# Fitting a nanobody to an exposed strand of a ferredoxin-type domain

This site on a bacterial 2Fe-2S ferredoxin-type domain-containing protein poses a problem of mixed chemistry. Small and aliphatic side chains lie beside exposed strand backbone and several charged groups, so a binder has to cover the nonpolar surface while leaving the polar groups a partner or access to water.

Target sequence: MAERHVRPPHAPEGVTGSGPMISFARSGLVVRWSSTFASLLELAEACDVPARWSCRTGVCHNCETAIIAGDVSYQPDPIEQPAEGNVLLCCCHPTSDAVLDL

Starting nanobody: EVQLVESGGGVVQPGRSLRLSCAASGFTIRLAFMHWVRQAPGKGLEWIGNINPLGETNYNPSLKSLVTISRDDSTNTLYLQMNSLRAEDTAIYYCARLGVYYSDYDPFEYLDYWGKGTLVTVSS

All structures and outcomes here come from computation, not experiment. Numbering is sequential along each chain, without an antibody scheme. Substitutions are always in the nanobody, and the partners they touch belong to the target.

## 1. Pro53Ala, Leu54Ile, Tyr102Ser

In CDR2, Pro53 rests on target Ala25 and Val99, and Leu54 on Ala25, Arg26 and Ile68. Tyr102 in CDR3 has no steady partner. Predicted affinity is much lower than at the start, and the mutant has no reliable pose. Disturbed CDR2 packing is a plausible cause.

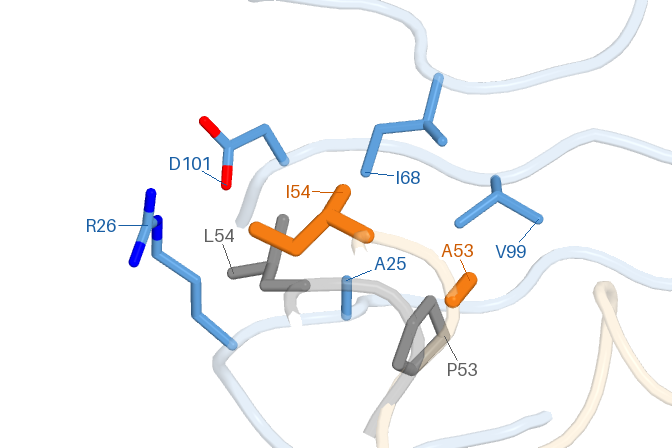
Leu54Ile and Pro53Ala, with old side chains gray, new ones orange, and target residues including Ala25, Arg26 and Ile68 blue. These views use one predicted model apiece and draw its polar contacts as dashes; the text counts only contacts that most of the models share.

## 2. Pro53Leu, Val100Trp, Tyr101Trp

Pro53 sits against Ala25 and Val99. In CDR3, Val100 touches target Val30, and Tyr101 makes a backbone-to-backbone hydrogen bond with it. The combination is computed to be strongly unfavorable. No convincing complex forms, perhaps because the larger side chains hold the loops off the surface.

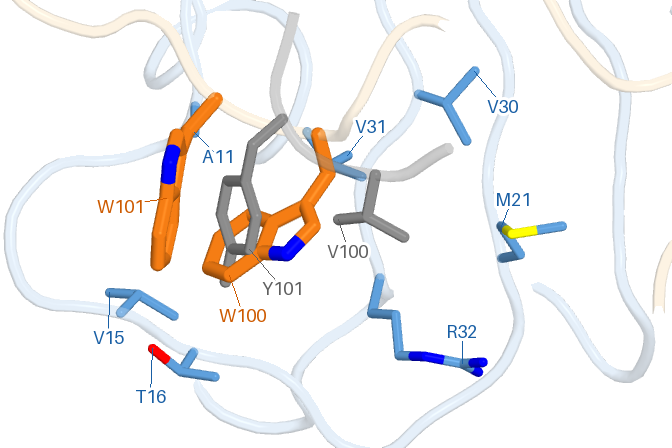
Tyr101Trp and Val100Trp near target Met21, Val30, Val31 and Arg32.

## 3. Ile29Leu, Tyr101His

Ile29 in CDR1 makes no steady contact, while Tyr101 supplies the backbone bond to Val30. Predicted affinity is higher, and this becomes the best design so far, with both substitutions carried forward.

His101 keeps the bond and also lies against target Leu29, while binder Val100 gains Met21. The smaller ring may let CDR3 settle better along the strand. The binder's own Leu29 still has no steady partner, though it could contribute indirectly.

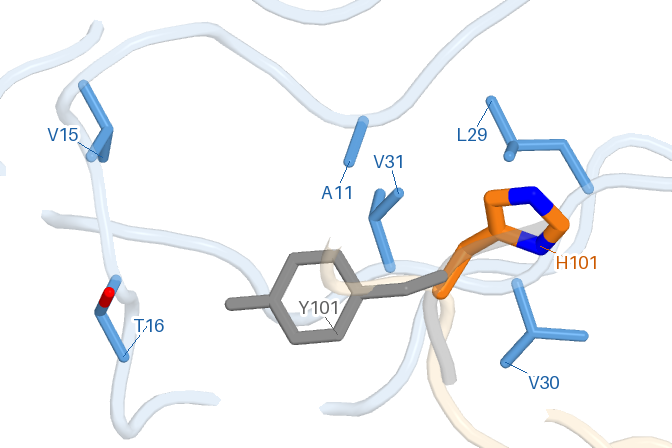
Tyr101His beside target Leu29, Val30 and Val31.

## 4. Phe33Tyr, Val100Tyr, Asp104Glu

Phe33 in CDR1 covers Ala25, Gly28 and Val30. Val100 now meets Met21, Val31 and Arg32, and Asp104 grazes His10 and Ala11. By the score, the mutant is far inferior to the best design so far. Its placement is uncertain; a hydroxyl at 33 may be costly to bury, and a ring at 100 may crowd the strand.

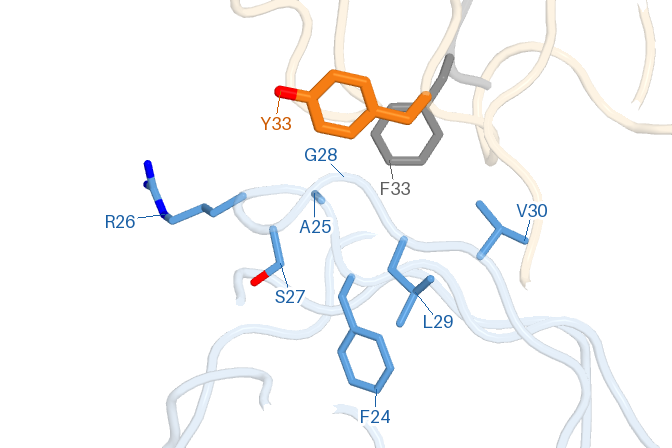
Phe33Tyr beside target Ala25, Gly28 and Val30.

## 5. Val100Gly, His101Tyr, Asp104Tyr

Val100 and His101 line the target strand from Leu29 to Arg32, with Asp104 at the fringe near His10. Predicted affinity is much lower, and no dependable pose emerges. Glycine removes a nonpolar side chain and loosens the backbone, which could undermine the neighboring hydrogen bond.

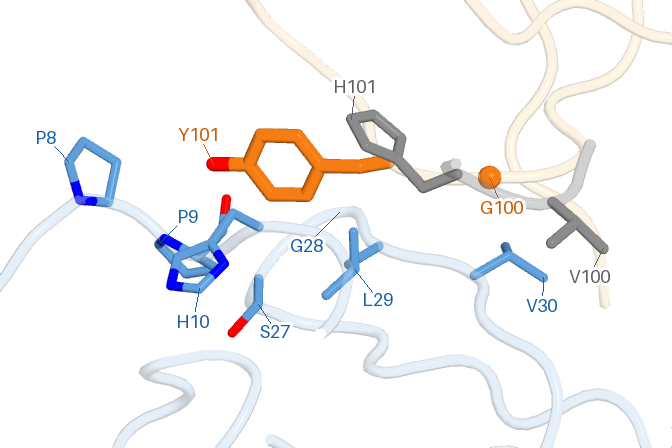
His101Tyr and Val100Gly laid onto the earlier design's pose, near target Gly28, Leu29 and Val30.

## 6. Asn52Ser, Leu54Phe

Asn52 brushes Ala25, while Leu54 lies among Ala25, Arg26, Ile68 and target Asp101. This pair is computed to be very unfavorable. The binding geometry is unresolved, but a rigid phenyl ring may fit poorly where leucine spans the target's helix and loop.

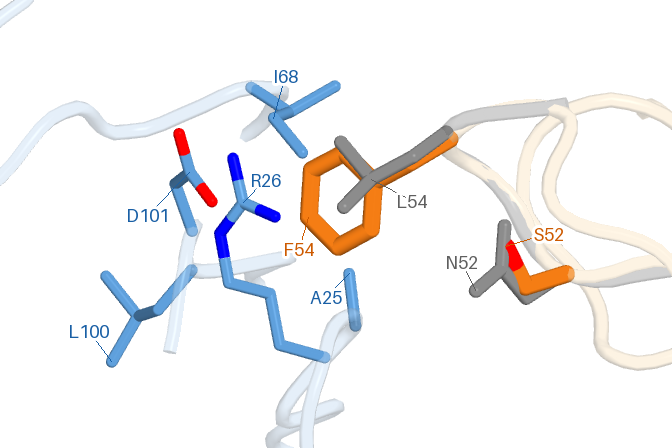
Leu54Phe and Asn52Ser laid onto the earlier pose, near target Ala25, Arg26 and Ile68.

## 7. Pro53Tyr, Val100Tyr

Pro53 contacts Ala25 and Val99, and Val100 contacts Met21, Val31 and Arg32. The double mutant scores as far inferior and cannot be placed reliably. Both substitutions put a large ring where a compact residue meets the target, so crowding at either is plausible.

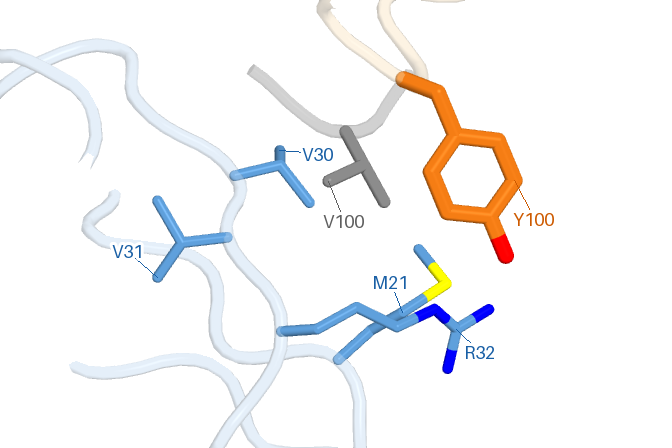
Val100Tyr laid onto the earlier pose, beside target Met21, Val31 and Arg32.

## 8. Leu54Ile, Gly99Asp, Val100Tyr

Leu54 occupies the patch around Ile68, Gly99 skims Val30, and Val100 leans on Met21 and the strand. Predicted affinity is far lower, with no trustworthy pose. Besides the added bulk at 100, aspartate at 99 would bring a charge close to a nonpolar valine, probably at a desolvation cost.

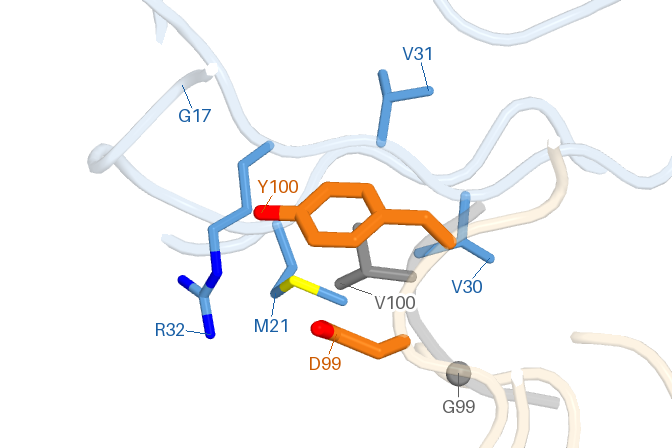
Val100Tyr and Gly99Asp near target Met21, Val30 and Arg32.

## 9. Phe33Val, Tyr102Ile, Asp104Ser

Phe33 spans Ala25, Gly28 and Val30, whereas Tyr102 and Asp104 only graze the target loop around Ala11. The set is computed to be strongly unfavorable. With no settled pose, lost CDR1 packing cannot be distinguished from a change in CDR3 shape.

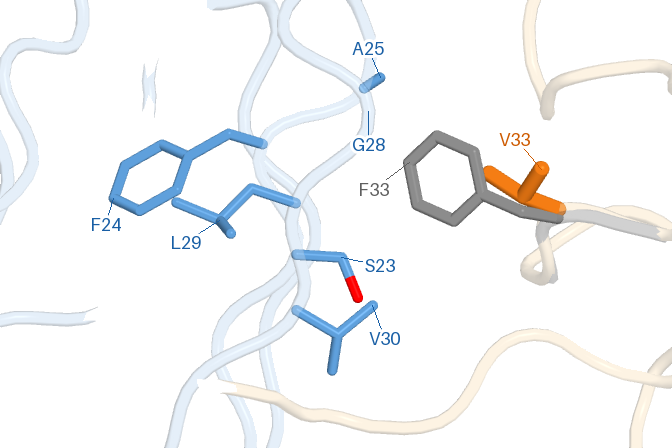
Phe33Val laid onto the earlier pose, near target Ala25, Gly28 and Val30.

## 10. Leu54Ile, Leu98Val, Asp104Gln

Leu54 touches Ala25, Arg26, Ile68 and Asp101, Leu98 rests on Val30, and Asp104 brushes His10 and Ala11. This mutant is far inferior by the score.

Ile54 keeps Ala25 and Arg26 but loses Ile68 and Asp101, and Val98 scarcely reaches Val30. Gln104 settles against His10, evidently without compensating. The likely lesson is reach: leucine branches farther from the backbone than either replacement and carries its bulk out to the target.

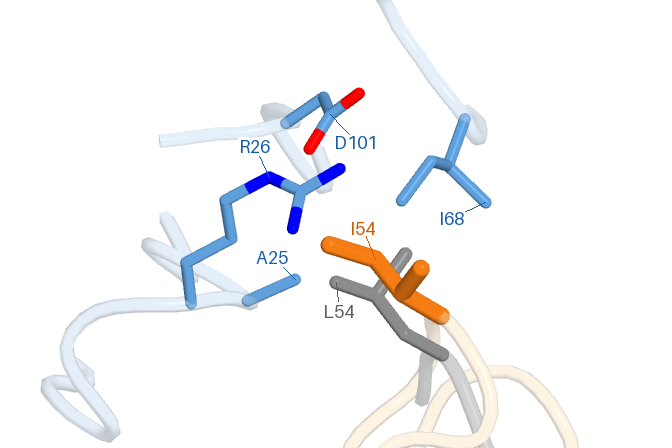
Leu54Ile with target Ala25, Arg26, Ile68 and Asp101.

## 11. Leu54Trp, His101Met, Asp104Tyr

Leu54 reaches from Ala25 to Ile68, His101 engages target Leu29 and Val30, and Asp104 lies near His10. Predicted affinity is much lower, and the complex is poorly defined. Tryptophan may be too large for the leucine's place, although its effect is not isolated.

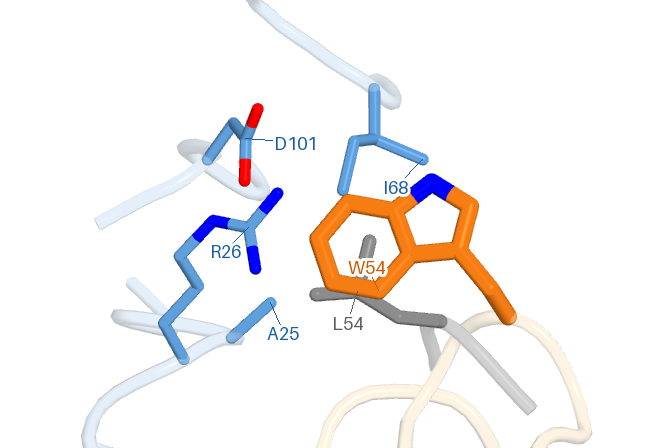
Leu54Trp beside target Ala25, Arg26, Ile68 and Asp101.

## 12. Leu54His, Val100Phe, His101Met

Leu54 covers the Ile68 patch, while Val100 and His101 hold CDR3 against the strand around Val30. Together the substitutions are computed to be highly unfavorable. No clear pose remains, possibly because a polar ring at 54 and a bulky one at 100 disturb both contact regions.

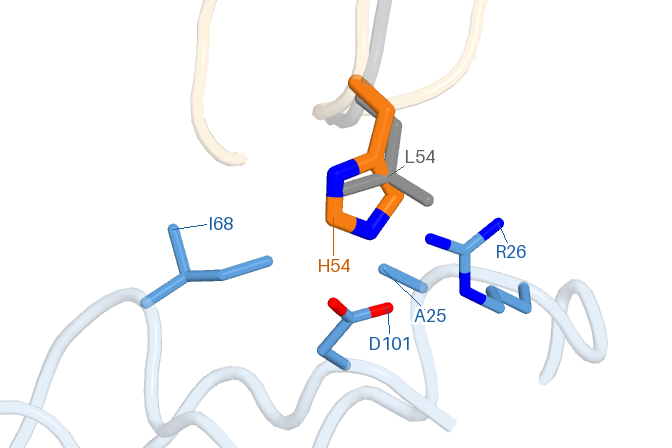
Leu54His laid onto the earlier pose, near target Ala25, Arg26 and Ile68.

## 13. Val100Pro, His101Tyr

Val100 meets Met21, Val31 and Arg32; His101 touches target Leu29 and bonds to Val30. Predicted affinity is lower. Pro100 nevertheless keeps valine's partners and adds Val30, and Tyr101 preserves both histidine interactions. The contacts do not explain the loss, though mutant 3 also fits a preference for histidine over tyrosine.

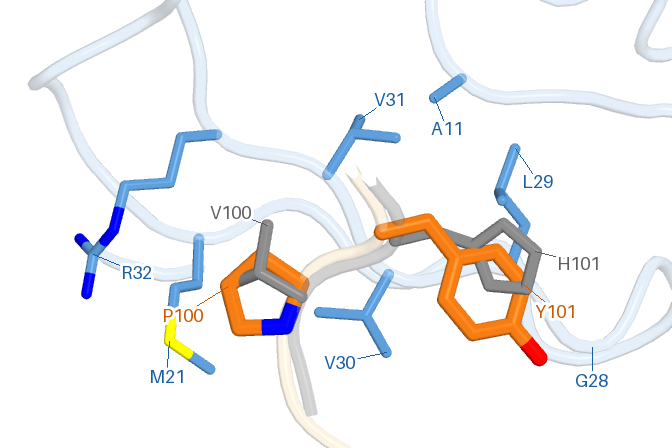
Val100Pro and His101Tyr near target Met21, Leu29 and Val30.

## 14. Val100Pro, His101Tyr, Ser103Ala

The same two residues along the strand change, now with Ser103, which lightly touches Ala11. The result is inferior by the score to the best design so far. Pro100 and Tyr101 repeat their contacts from the previous mutant, and Ala103 has no steady partner. Removing the serine hydroxyl does not rescue the pair.

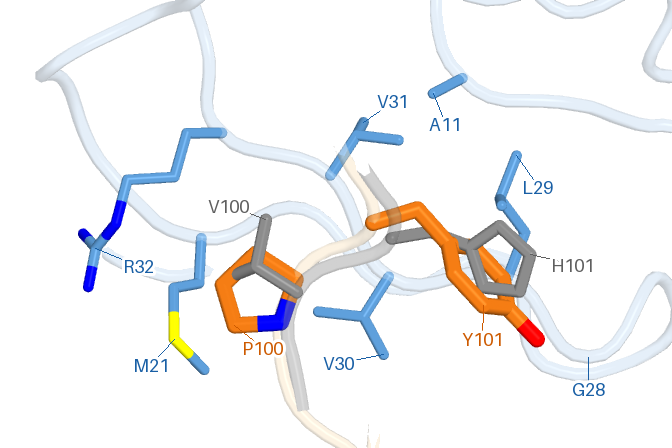
Val100Pro and His101Tyr along target Leu29, Val30, Val31 and Arg32.

## 15. Leu31Gln, Asn52Tyr, His101Gln

Leu31 in CDR1 rests on target Ala69 and Val99, Asn52 skims Ala25, and His101 meets Leu29 and Val30. Predicted affinity is far lower, without a credible pose. An amide may suit the nonpolar partners of position 31 poorly, and tyrosine at 52 may crowd CDR2.

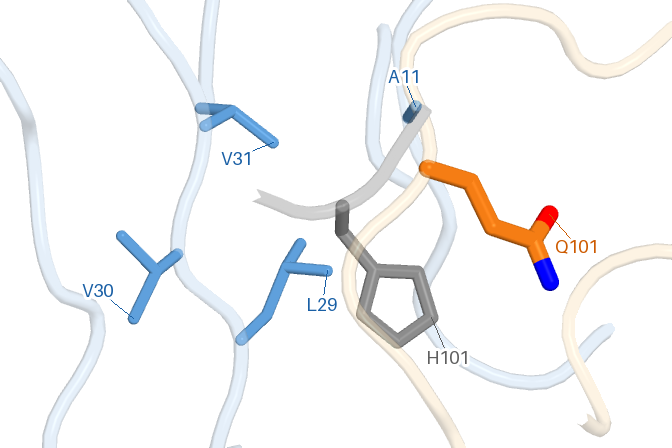
His101Gln beside target Leu29, Val30 and Val31.

## 16. Asn52Tyr, Leu54His, Glu56Leu

Asn52 and Leu54 face the target helix at Ala25, and Glu56 forms a salt bridge with Arg26. This remodeling of CDR2 is computed to be very unfavorable, and the nanobody finds no definite position. Leucine cannot pair with arginine's charge, which probably compounds any packing lost at 54.

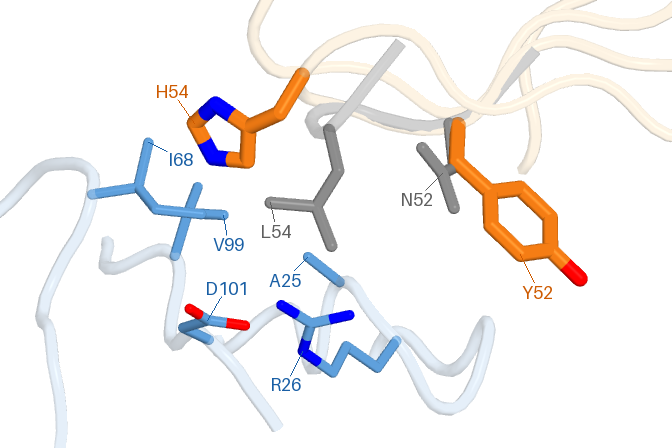
Leu54His and Asn52Tyr laid onto the earlier pose, near target Ala25, Arg26 and Ile68.

## 17. Phe33Ile, Val100Pro, Ser103Gly

Phe33 covers Ala25, Gly28 and Val30, Val100 meets Met21, Val31 and Arg32, and Ser103 grazes Ala11. The mutant is superior by the score, so all three substitutions enter the best design so far.

Ile33 retains only Gly28, Pro100 adds Val30, and Gly103 still just brushes Ala11. Elsewhere, binder Asn52, Leu98 and Tyr102 gain packing against target Ala25, Leu29 and Thr16, respectively. A smaller residue at 33 may let its neighbors approach, while proline restrains the backbone beside the hydrogen bond. Here proline accompanies His101, unlike in mutants 13 and 14, but no single substitution can take the credit.

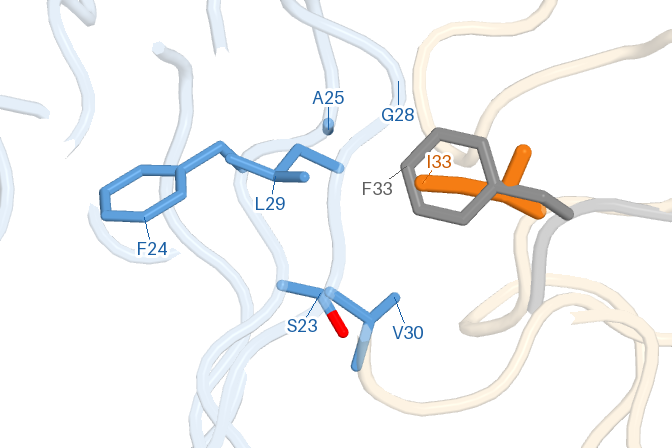
Phe33Ile beside target Ala25, Gly28 and Val30.

## 18. Glu56Asp, Tyr102Trp

Glu56 pairs with Arg26, and Tyr102 now lies against Thr16. Predicted affinity is essentially unchanged, and neither substitution is kept. The shorter Asp56 hardly reaches Arg26, and Trp102 only skims Ala11, but binder Asp104 gains a salt bridge to target Arg7. One ion pair may offset the loss of the other.

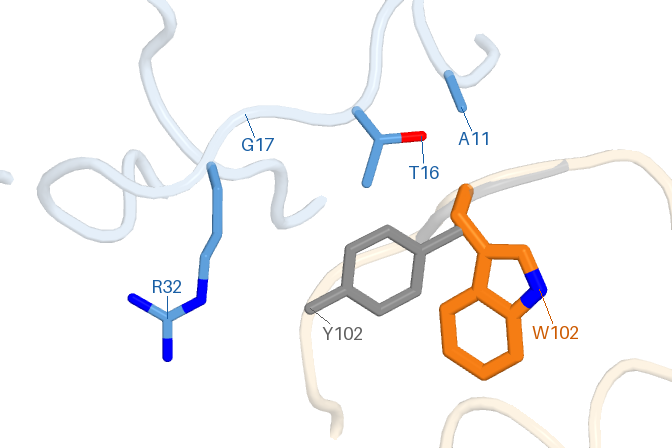
Tyr102Trp near target Ala11, Thr16 and Arg32.

## 19. Tyr105Gly, Pro107Ile, Phe108Leu

None of these CDR3 residues touches the target steadily. The change is computed to be favorable, and all three substitutions are kept. The replacements have no steady contacts either, and Tyr102 loses its packing on Thr16. These contacts do not explain the gain, which may come from the loop's own conformation.

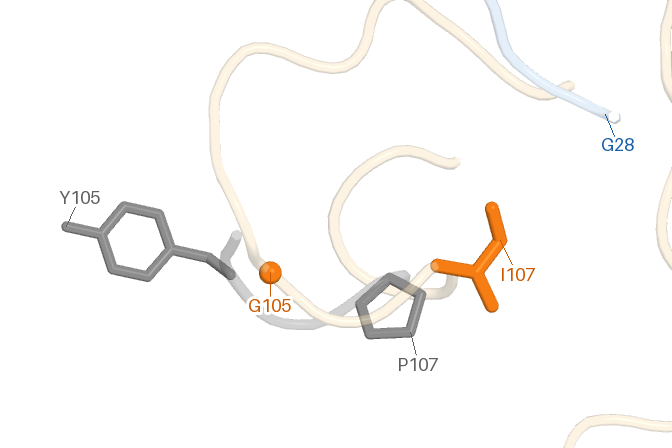
Tyr105Gly and Pro107Ile with target Gly28.

## What this target asks of a binder

Mutant 19 is the best overall, with much higher predicted affinity than the start and a confidently modelled interface. It carries Ile29Leu, Phe33Ile, Val100Pro, Tyr101His, Ser103Gly, Tyr105Gly, Pro107Ile and Phe108Leu.

Final sequence: EVQLVESGGGVVQPGRSLRLSCAASGFTLRLAIMHWVRQAPGKGLEWIGNINPLGETNYNPSLKSLVTISRDDSTNTLYLQMNSLRAEDTAIYYCARLGPHYGDGDILEYLDYWGKGTLVTVSS

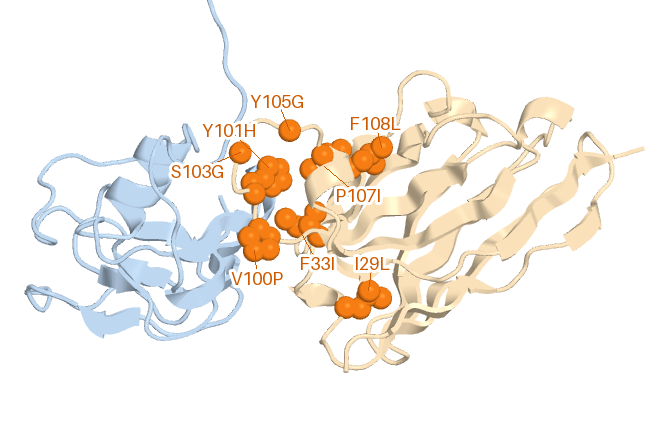
The final complex, with the target pale blue, the binder pale orange, and side chains that differ from the start as orange spheres.

The predictions favor compact, mostly aliphatic side chains at the center of the interface. In CDR1, Leu31 meets target Ala69 and Ile33 covers Gly28. In CDR2, Pro53 rests on Ala25 and Val99, while Leu54 has the shape to span Ala25, Arg26, Ile68 and Asp101. In CDR3, Leu98 covers target Leu29 and Val30, Pro100 meets Met21, Val31 and Arg32, and His101 lies on Leu29 while bonding to the Val30 backbone.

Around this packing they favor matched polar groups: Asn52 bonds to the backbone of target Ala25, and Glu56 and Asp104 pair with Arg26 and Arg7. They disfavor combinations that put aromatic rings at 52, 53, 54 or 100, or that replace the leucines at 54 and 98 with beta-branched residues. Since every mutant changes several residues, these preferences are inferred from combinations, and the loop positions outside the interface deserve attention too.